# Mutating a minibinder against a Latilactobacillus GNAT-family N-acetyltransferase

The binder covered a mixed surface on its target, a GNAT-family N-acetyltransferase from Latilactobacillus: a helix bearing hydrophobic side chains, neighbouring strands, and loops with charged and polar groups. Nothing was measured, and every structure and outcome here came from computational prediction.

Target sequence: MFIETANLTDIGALTTLYQALTTEMHAFQPTNYQEKSSPDFFTWKMMVEDKRQTVYITRNQDQITSFCHVTTAQTSPSNLFISHQFAYVTALYVHPDYRRQGLATVLLVQARTWQSKKQLAFLELTVLGNNQSALQLYQKLGFVTQNQTLRQI

Starting binder, 92 residues: SDEDLSDEELEELEEFIMDLFFAMQNYLLFGGSGQYGFIFDTKNPEVLKDAQEAFEEFKEFAEERGGNVSQKEQREFAEKKVKKFKKKRKKR

Structure prediction before any mutation:
Amino acid sequence: MFIETANLTDIGALTTLYQALTTEMHAFQPTNYQEKSSPDFFTWKMMVEDKRQTVYITRNQDQITSFCHVTTAQTSPSNLFISHQFAYVTALYVHPDYRRQGLATVLLVQARTWQSKKQLAFLELTVLGNNQSALQLYQKLGFVTQNQTLRQI
Amino acid sequence: SDEDLSDEELEELEEFIMDLFFAMQNYLLFGGSGQYGFIFDTKNPEVLKDAQEAFEEFKEFAEERGGNVSQKEQREFAEKKVKKFKKKRKKR
């Protein structure tokens, strides 16, 4: 399996994988995520073609087996914060049949390479608070918790 | 229409569309702070000004809707700003 940058012909398969991602996020946090959602065609086109973001995929023959979307972001312009431009992974998903084969690691290493190539300050992502499996993976890859959002209910 | 635009105006339109959509996408992604993803790529000062103005109008539009803006609504908003952009270019 090789890492590729997605193109417009991949949007159909990507839509299916993204919907599977949101279904899993909903299962983790039903009050926060729609059960099934995806970018529309125009949103995918922007994610693929805008040079300030990119979509990496892995493929086994004709099947897309995993993807991640990484974008460029900017810290708040407030005097409270040091200004940074940074890379942010908005979505990362591995097809269930291809899990535990290091595909998420491969995609995140590629996202780190993209961050470095764009001369961005760091690579950042958000993990759901009750998703311990994902948190353990990110910690093994050198991610360090920066913030936590706590909700009183 | 796009057929009435010069090659320079078509390039400006493309830059405007790309910057506006990137700004709207990041605004919605980061919870409406408006502080994440404000990277306008265009080097053309007039395009930059138009994209920033349209984006400020988008933030107001989104706030009126409680931040709940569908992808269809985003596209429709952008189409209105494209019409305004084209009218402004025809007056130059």

Binder helix 1 lay across the target's helix and strands, with further contacts from the following loop and helix 3. Each variant was made from and compared with the reference, the best design up to that point. Target residues are labelled as such, and all others belong to the binder.

## Asp7Pro and Gly37Glu

Together, Asp7Pro and Gly37Glu were predicted to stabilize the complex. Position 7, in helix 1, had no steady target contact in either form. In the loop, Gly37 had only grazed target Gln74, whereas Glu37 hydrogen-bonded to it, including backbone to backbone, and to target Ser76. Tyr36 also gained a backbone hydrogen bond to target Ser76. A better-anchored loop was a plausible cause, although neither mutation was tested alone. Both were carried forward.

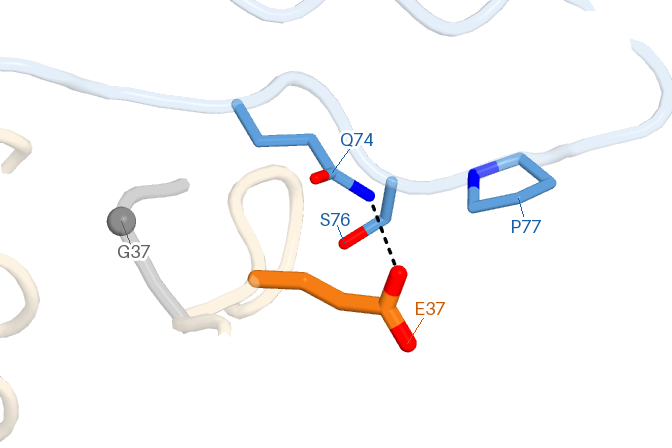
Gly37Glu beside target Gln74, Ser76 and Pro77, with the old residue in gray, the new in orange and the target in blue. In every panel, a dashed line is a polar contact in that particular model; the description keeps to bonds found in a majority of the models.

## Met18Tyr and Phe22Asn

With Met18Tyr and Phe22Asn in helix 1, the modelled interface deteriorated sharply. Tyr18 kept the methionine's contacts and added target Glu49. Phe22 had rested against target Arg52, Gln53 and Thr72, but Asn22 retained only the arginine and hydrogen-bonded to target Asp50. Lost aromatic packing may have contributed, though the two effects could not be separated. Neither was kept.

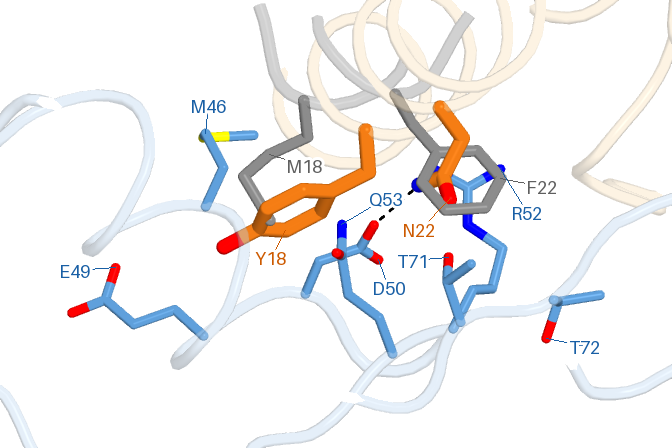
Met18Tyr and Phe22Asn near target Met46, Asp50, Arg52 and Gln53.

## Leu29Arg

Leu29Arg was predicted to destabilize the complex and was dropped. This helix 1 leucine had touched target Tyr88 and Thr90, while arginine reached only the threonine. A charged group probably suited this uncharged strand patch poorly.

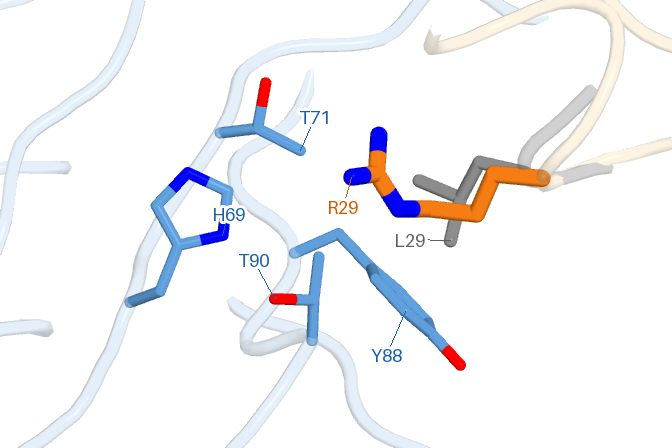
Leu29Arg with target Tyr88 and Thr90.

## Met18Ile

The modelled interface deteriorated with Met18Ile, so methionine stayed. Isoleucine still met target Met46 but lost the packing against target Asp50 and the backbone hydrogen bond to target Arg52. The shorter, branched side chain apparently lacked the necessary reach.

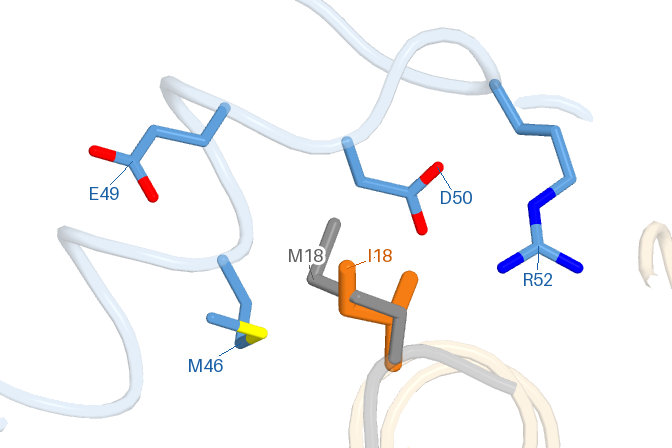
Met18Ile with target Met46, Asp50 and Arg52.

## Ile39Lys

Ile39Lys left predicted stability essentially unchanged and was not adopted. The loop isoleucine had lain against target Gln74 and Gln85, whereas lysine merely brushed target Pro77. Met18 and Leu29 also lost contacts, but Asp41 gained a salt bridge to target Arg52, which may have compensated.

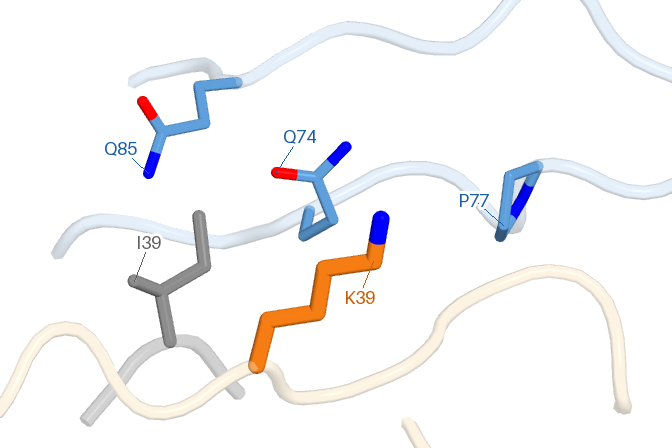
Ile39Lys near target Gln74, Pro77 and Gln85.

## Phe30Ala

Phe30Ala was predicted to destabilize the complex severely and was discarded. The helix 1 ring had covered target Ala73, Phe86 and Tyr88. With alanine, the binder could not be placed reliably, suggesting that this hydrophobic, largely aromatic contact served as an anchor.

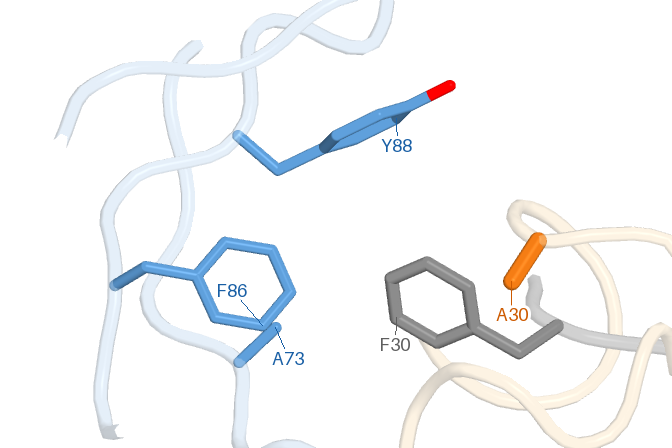
Phe30Ala with target Ala73, Phe86 and Tyr88.

## Asp41Thr

Asp41Thr caused the modelled interface to deteriorate and was set aside. The loop aspartate had sat against target Arg52, which threonine hardly reached. Removing a negative charge beside the arginine probably cost electrostatic attraction.

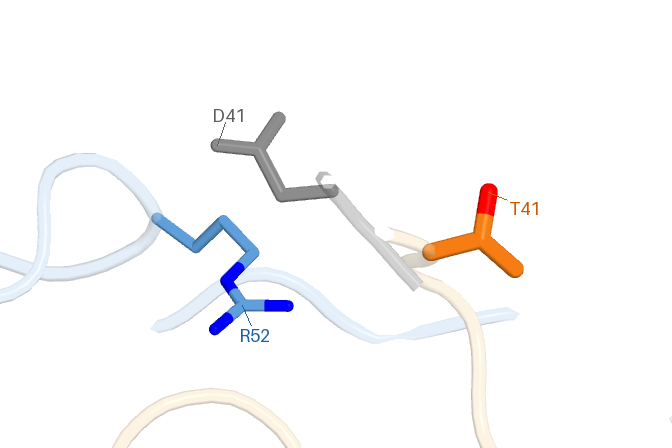
Asp41Thr beside target Arg52.

## Asn26Leu and Gln52Glu

The pair Asn26Leu and Gln52Glu was predicted to destabilize the complex, and neither was retained. In helix 1, Asn26 had hydrogen-bonded to the backbone of target Thr72. Leucine, whose side chain cannot do so, leaned on target Ala73 instead. Binder position 52, in helix 2, made no lasting target contact either way, so the lost bond was the likelier, though unisolated, cause.

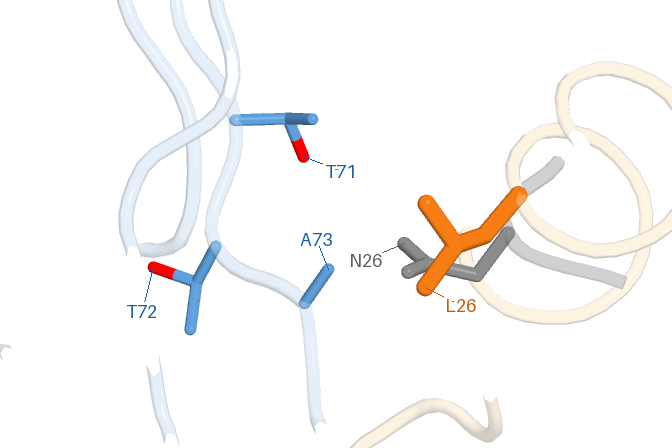
Asn26Leu with target Thr71, Thr72 and Ala73.

## Phe22Tyr

With Phe22Tyr, the modelled interface deteriorated, and the reference stood. Tyrosine remained against target Arg52 and hydrogen-bonded to target Thr72, but gave up phenylalanine's packing with target Gln53 and Thr72. The new bonds seemingly did not repay that loss and the cost of removing water from a hydroxyl.

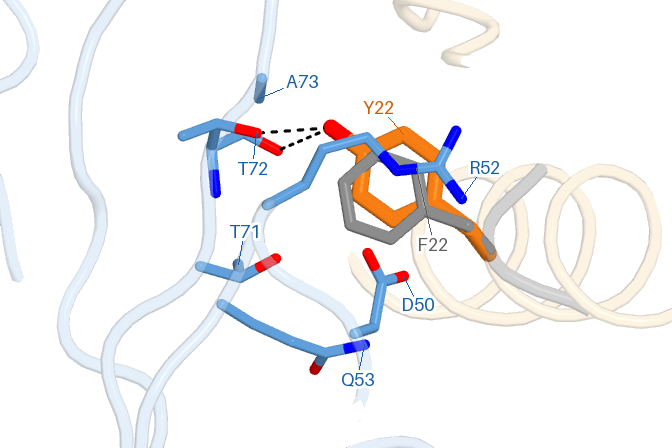
Phe22Tyr among target Arg52, Gln53 and Thr72.

## Phe21Ile and Leu29His

Combining Phe21Ile and Leu29His was predicted to destabilize the complex greatly, and both were dropped. These helix 1 positions kept their partners: target Phe42 and Met46 for Ile21, and target Tyr88 and Thr90 for His29. Elsewhere, hydrogen bonds to target Gln53 and Ser76 disappeared. A smaller side chain at 21 and a more polar one at 29 may have fitted less snugly, but their shares remained unknown.

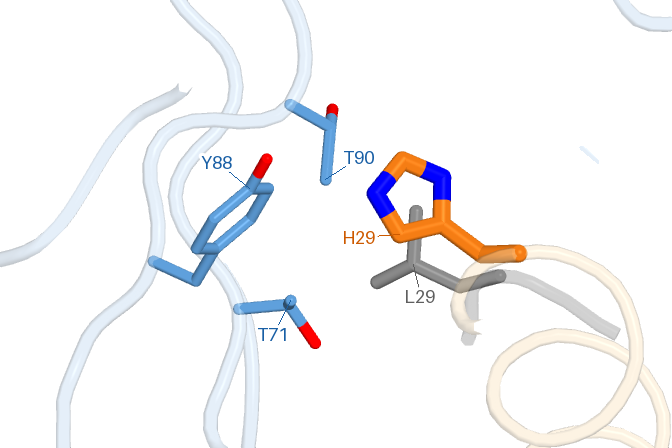
Leu29His near target Thr71, Tyr88 and Thr90.

## Leu29Ile

The modelled interface was about as good with Leu29Ile, and leucine was retained. Like arginine earlier, isoleucine kept target Thr90 and lost target Tyr88. Their different outcomes suggested that hydrophobic character mattered more here than touching the tyrosine.

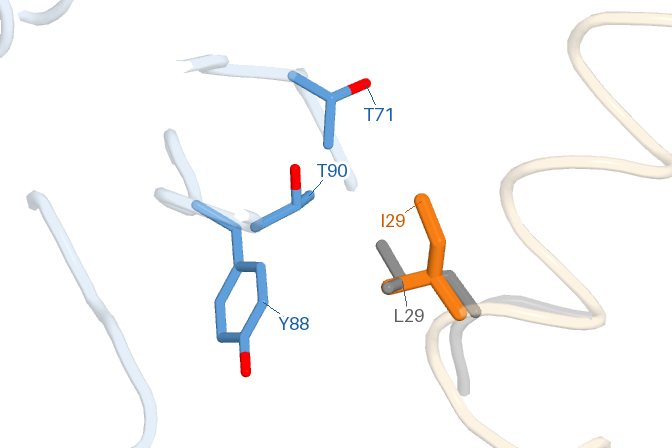
Leu29Ile near target Thr71, Tyr88 and Thr90.

## Ala78Leu

Ala78Leu was predicted to stabilize the complex and entered the reference. Alanine in helix 3 had made no persistent contact, while the longer leucine reached target Phe42. Phe21 also gained contact with target Thr43. The benefit probably came from burying more of the target's hydrophobic helix face.

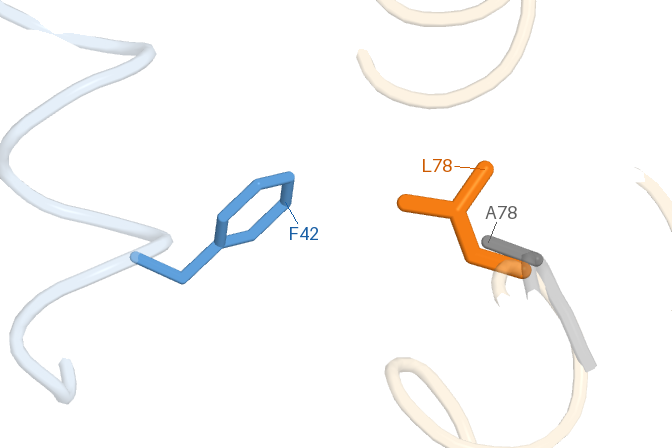
Ala78Leu beside target Phe42.

## Ile17Phe

Ile17Phe made the modelled interface deteriorate and was not kept. In helix 1, isoleucine had only skimmed target Phe42 and Met46. The new ring settled against target Phe42, but Leu78 lost its contact there, suggesting that the two side chains competed for one surface.

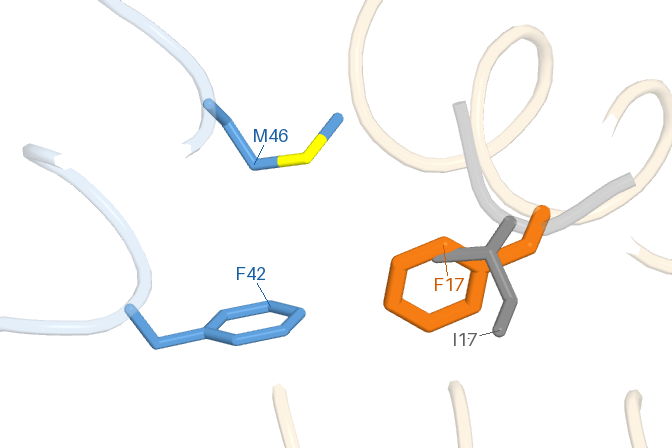
Ile17Phe with target Phe42 and Met46.

## Gly31Tyr

The modelled interface improved with Gly31Tyr, which was carried forward. Neither residue at this loop position held a steady target contact, so direct contacts did not explain the result. Elsewhere, hydrogen bonds formed from Asn26 to the backbone of target Thr72 and from Tyr36 to target Glu124, while Gln25, Tyr36 and Ile39 each lost a contact. Replacing a flexible glycine may have restrained the loop.

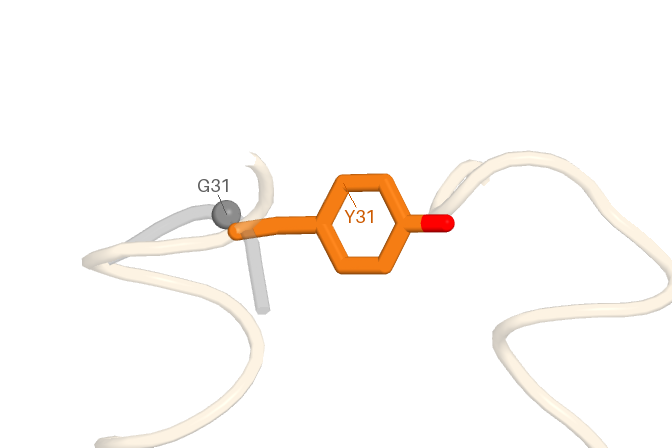
Gly31Tyr, with no target residue near enough to be drawn.

## Gly34Trp and Gln71Ile

Gly34Trp with Gln71Ile was predicted to destabilize the complex strongly, and the pair was discarded. In the loop, Trp34 rested on target Phe81, which glycine had scarcely met. In helix 3, Gln71 had hydrogen-bonded to target Thr43 and the backbones of target Ser38 and Asp40. Isoleucine kept only packing against target Asp40.

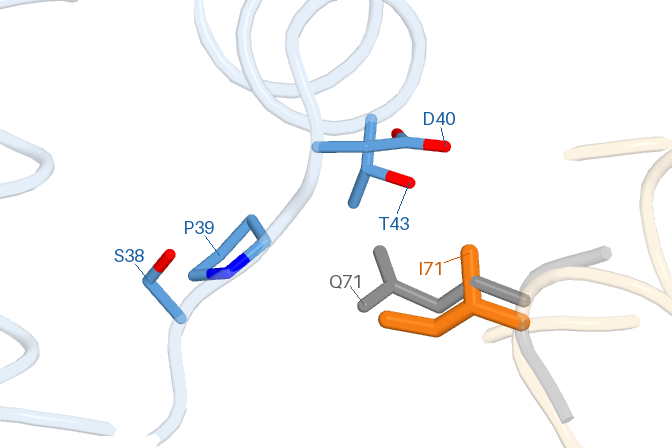
Gln71Ile in the double variant, with target Ser38, Pro39, Asp40 and Thr43.

## Gln71Ile

With Gln71Ile alone, the modelled interface again deteriorated sharply, so glutamine stayed. The same hydrogen bonds vanished, and the large loss did not require Gly34Trp. Glutamine's amide can both donate and accept hydrogen bonds, which likely suited the polar groups where the target's loop enters its helix.

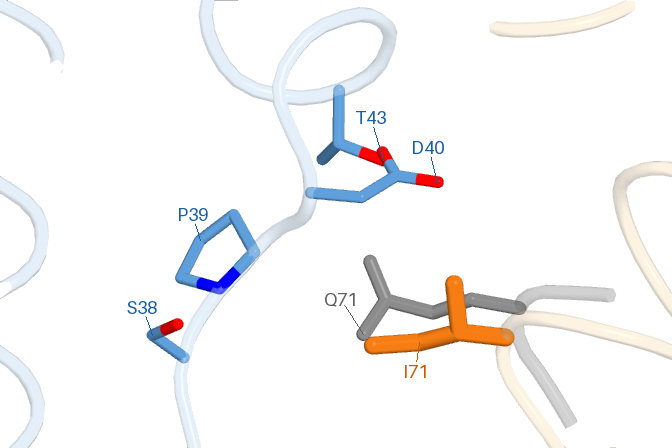
Gln71Ile alone, with target Ser38, Pro39, Asp40 and Thr43.

## Gln25Asn and Ile39Met

Gln25Asn and Ile39Met together were predicted to destabilize the complex and were not adopted. In helix 1, Gln25 had lightly touched target Thr43, Met47 and Gln53, and the shorter asparagine grazed only the first. Met39 exchanged target Gln74 and Pro77 for target Gln85 and a backbone hydrogen bond to target Arg52. Asn26 and Leu29 lost their strand contacts, hinting at a shifted fit that could not be assigned to either mutation.

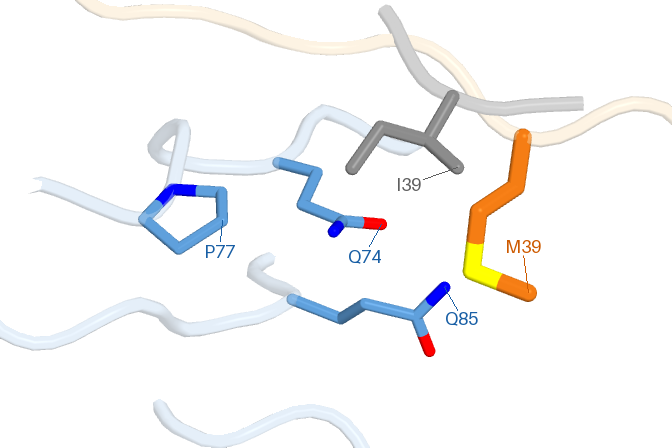
Ile39Met near target Gln74, Pro77 and Gln85.

## The resulting design

The best design carried Asp7Pro, Gly31Tyr, Gly37Glu and Ala78Leu. Its interface was modelled with confidence and was greatly improved over the start.

Final sequence: SDEDLSPEELEELEEFIMDLFFAMQNYLLFYGSGQYEFIFDTKNPEVLKDAQEAFEEFKEFAEERGGNVSQKEQREFLEKKVKKFKKKRKKR

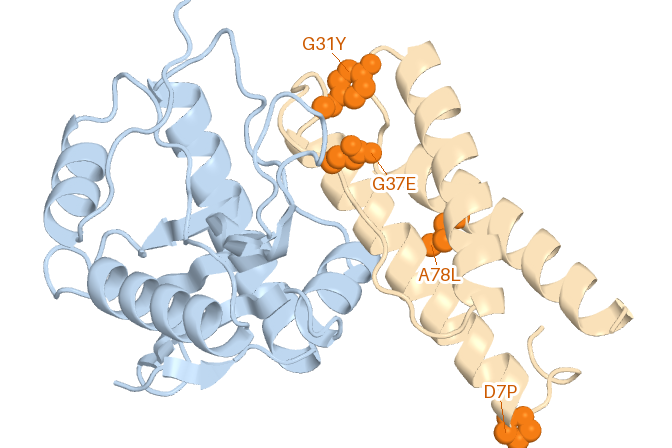
The whole complex, with the target in pale blue, the binder in pale orange and the mutated side chains as orange spheres.

## What this target wants from a binder

The predictions favored a hydrophobic face on helix 1: phenylalanine at 30 against the target's aromatic strand residues, phenylalanine at 22 beside target Arg52 and Gln53, a long side chain such as methionine at 18, and leucine or isoleucine at 29. Target Phe42 was best covered by Phe21 together with Leu78.

Around this face, they favored specific polar partners, above all glutamine at 71, along with aspartate at 41 for target Arg52. Asn26 and Glu37, both bonded to the target's backbone, were supported only by paired mutations. Tyrosine was preferred to glycine at 31, and position 39 tolerated lysine.

The predictions argued against truncating Phe30, shortening Met18, placing arginine at 29, adding a hydroxyl at 22, introducing a competing ring at 17, or trading the amide at 71 for a hydrophobic group.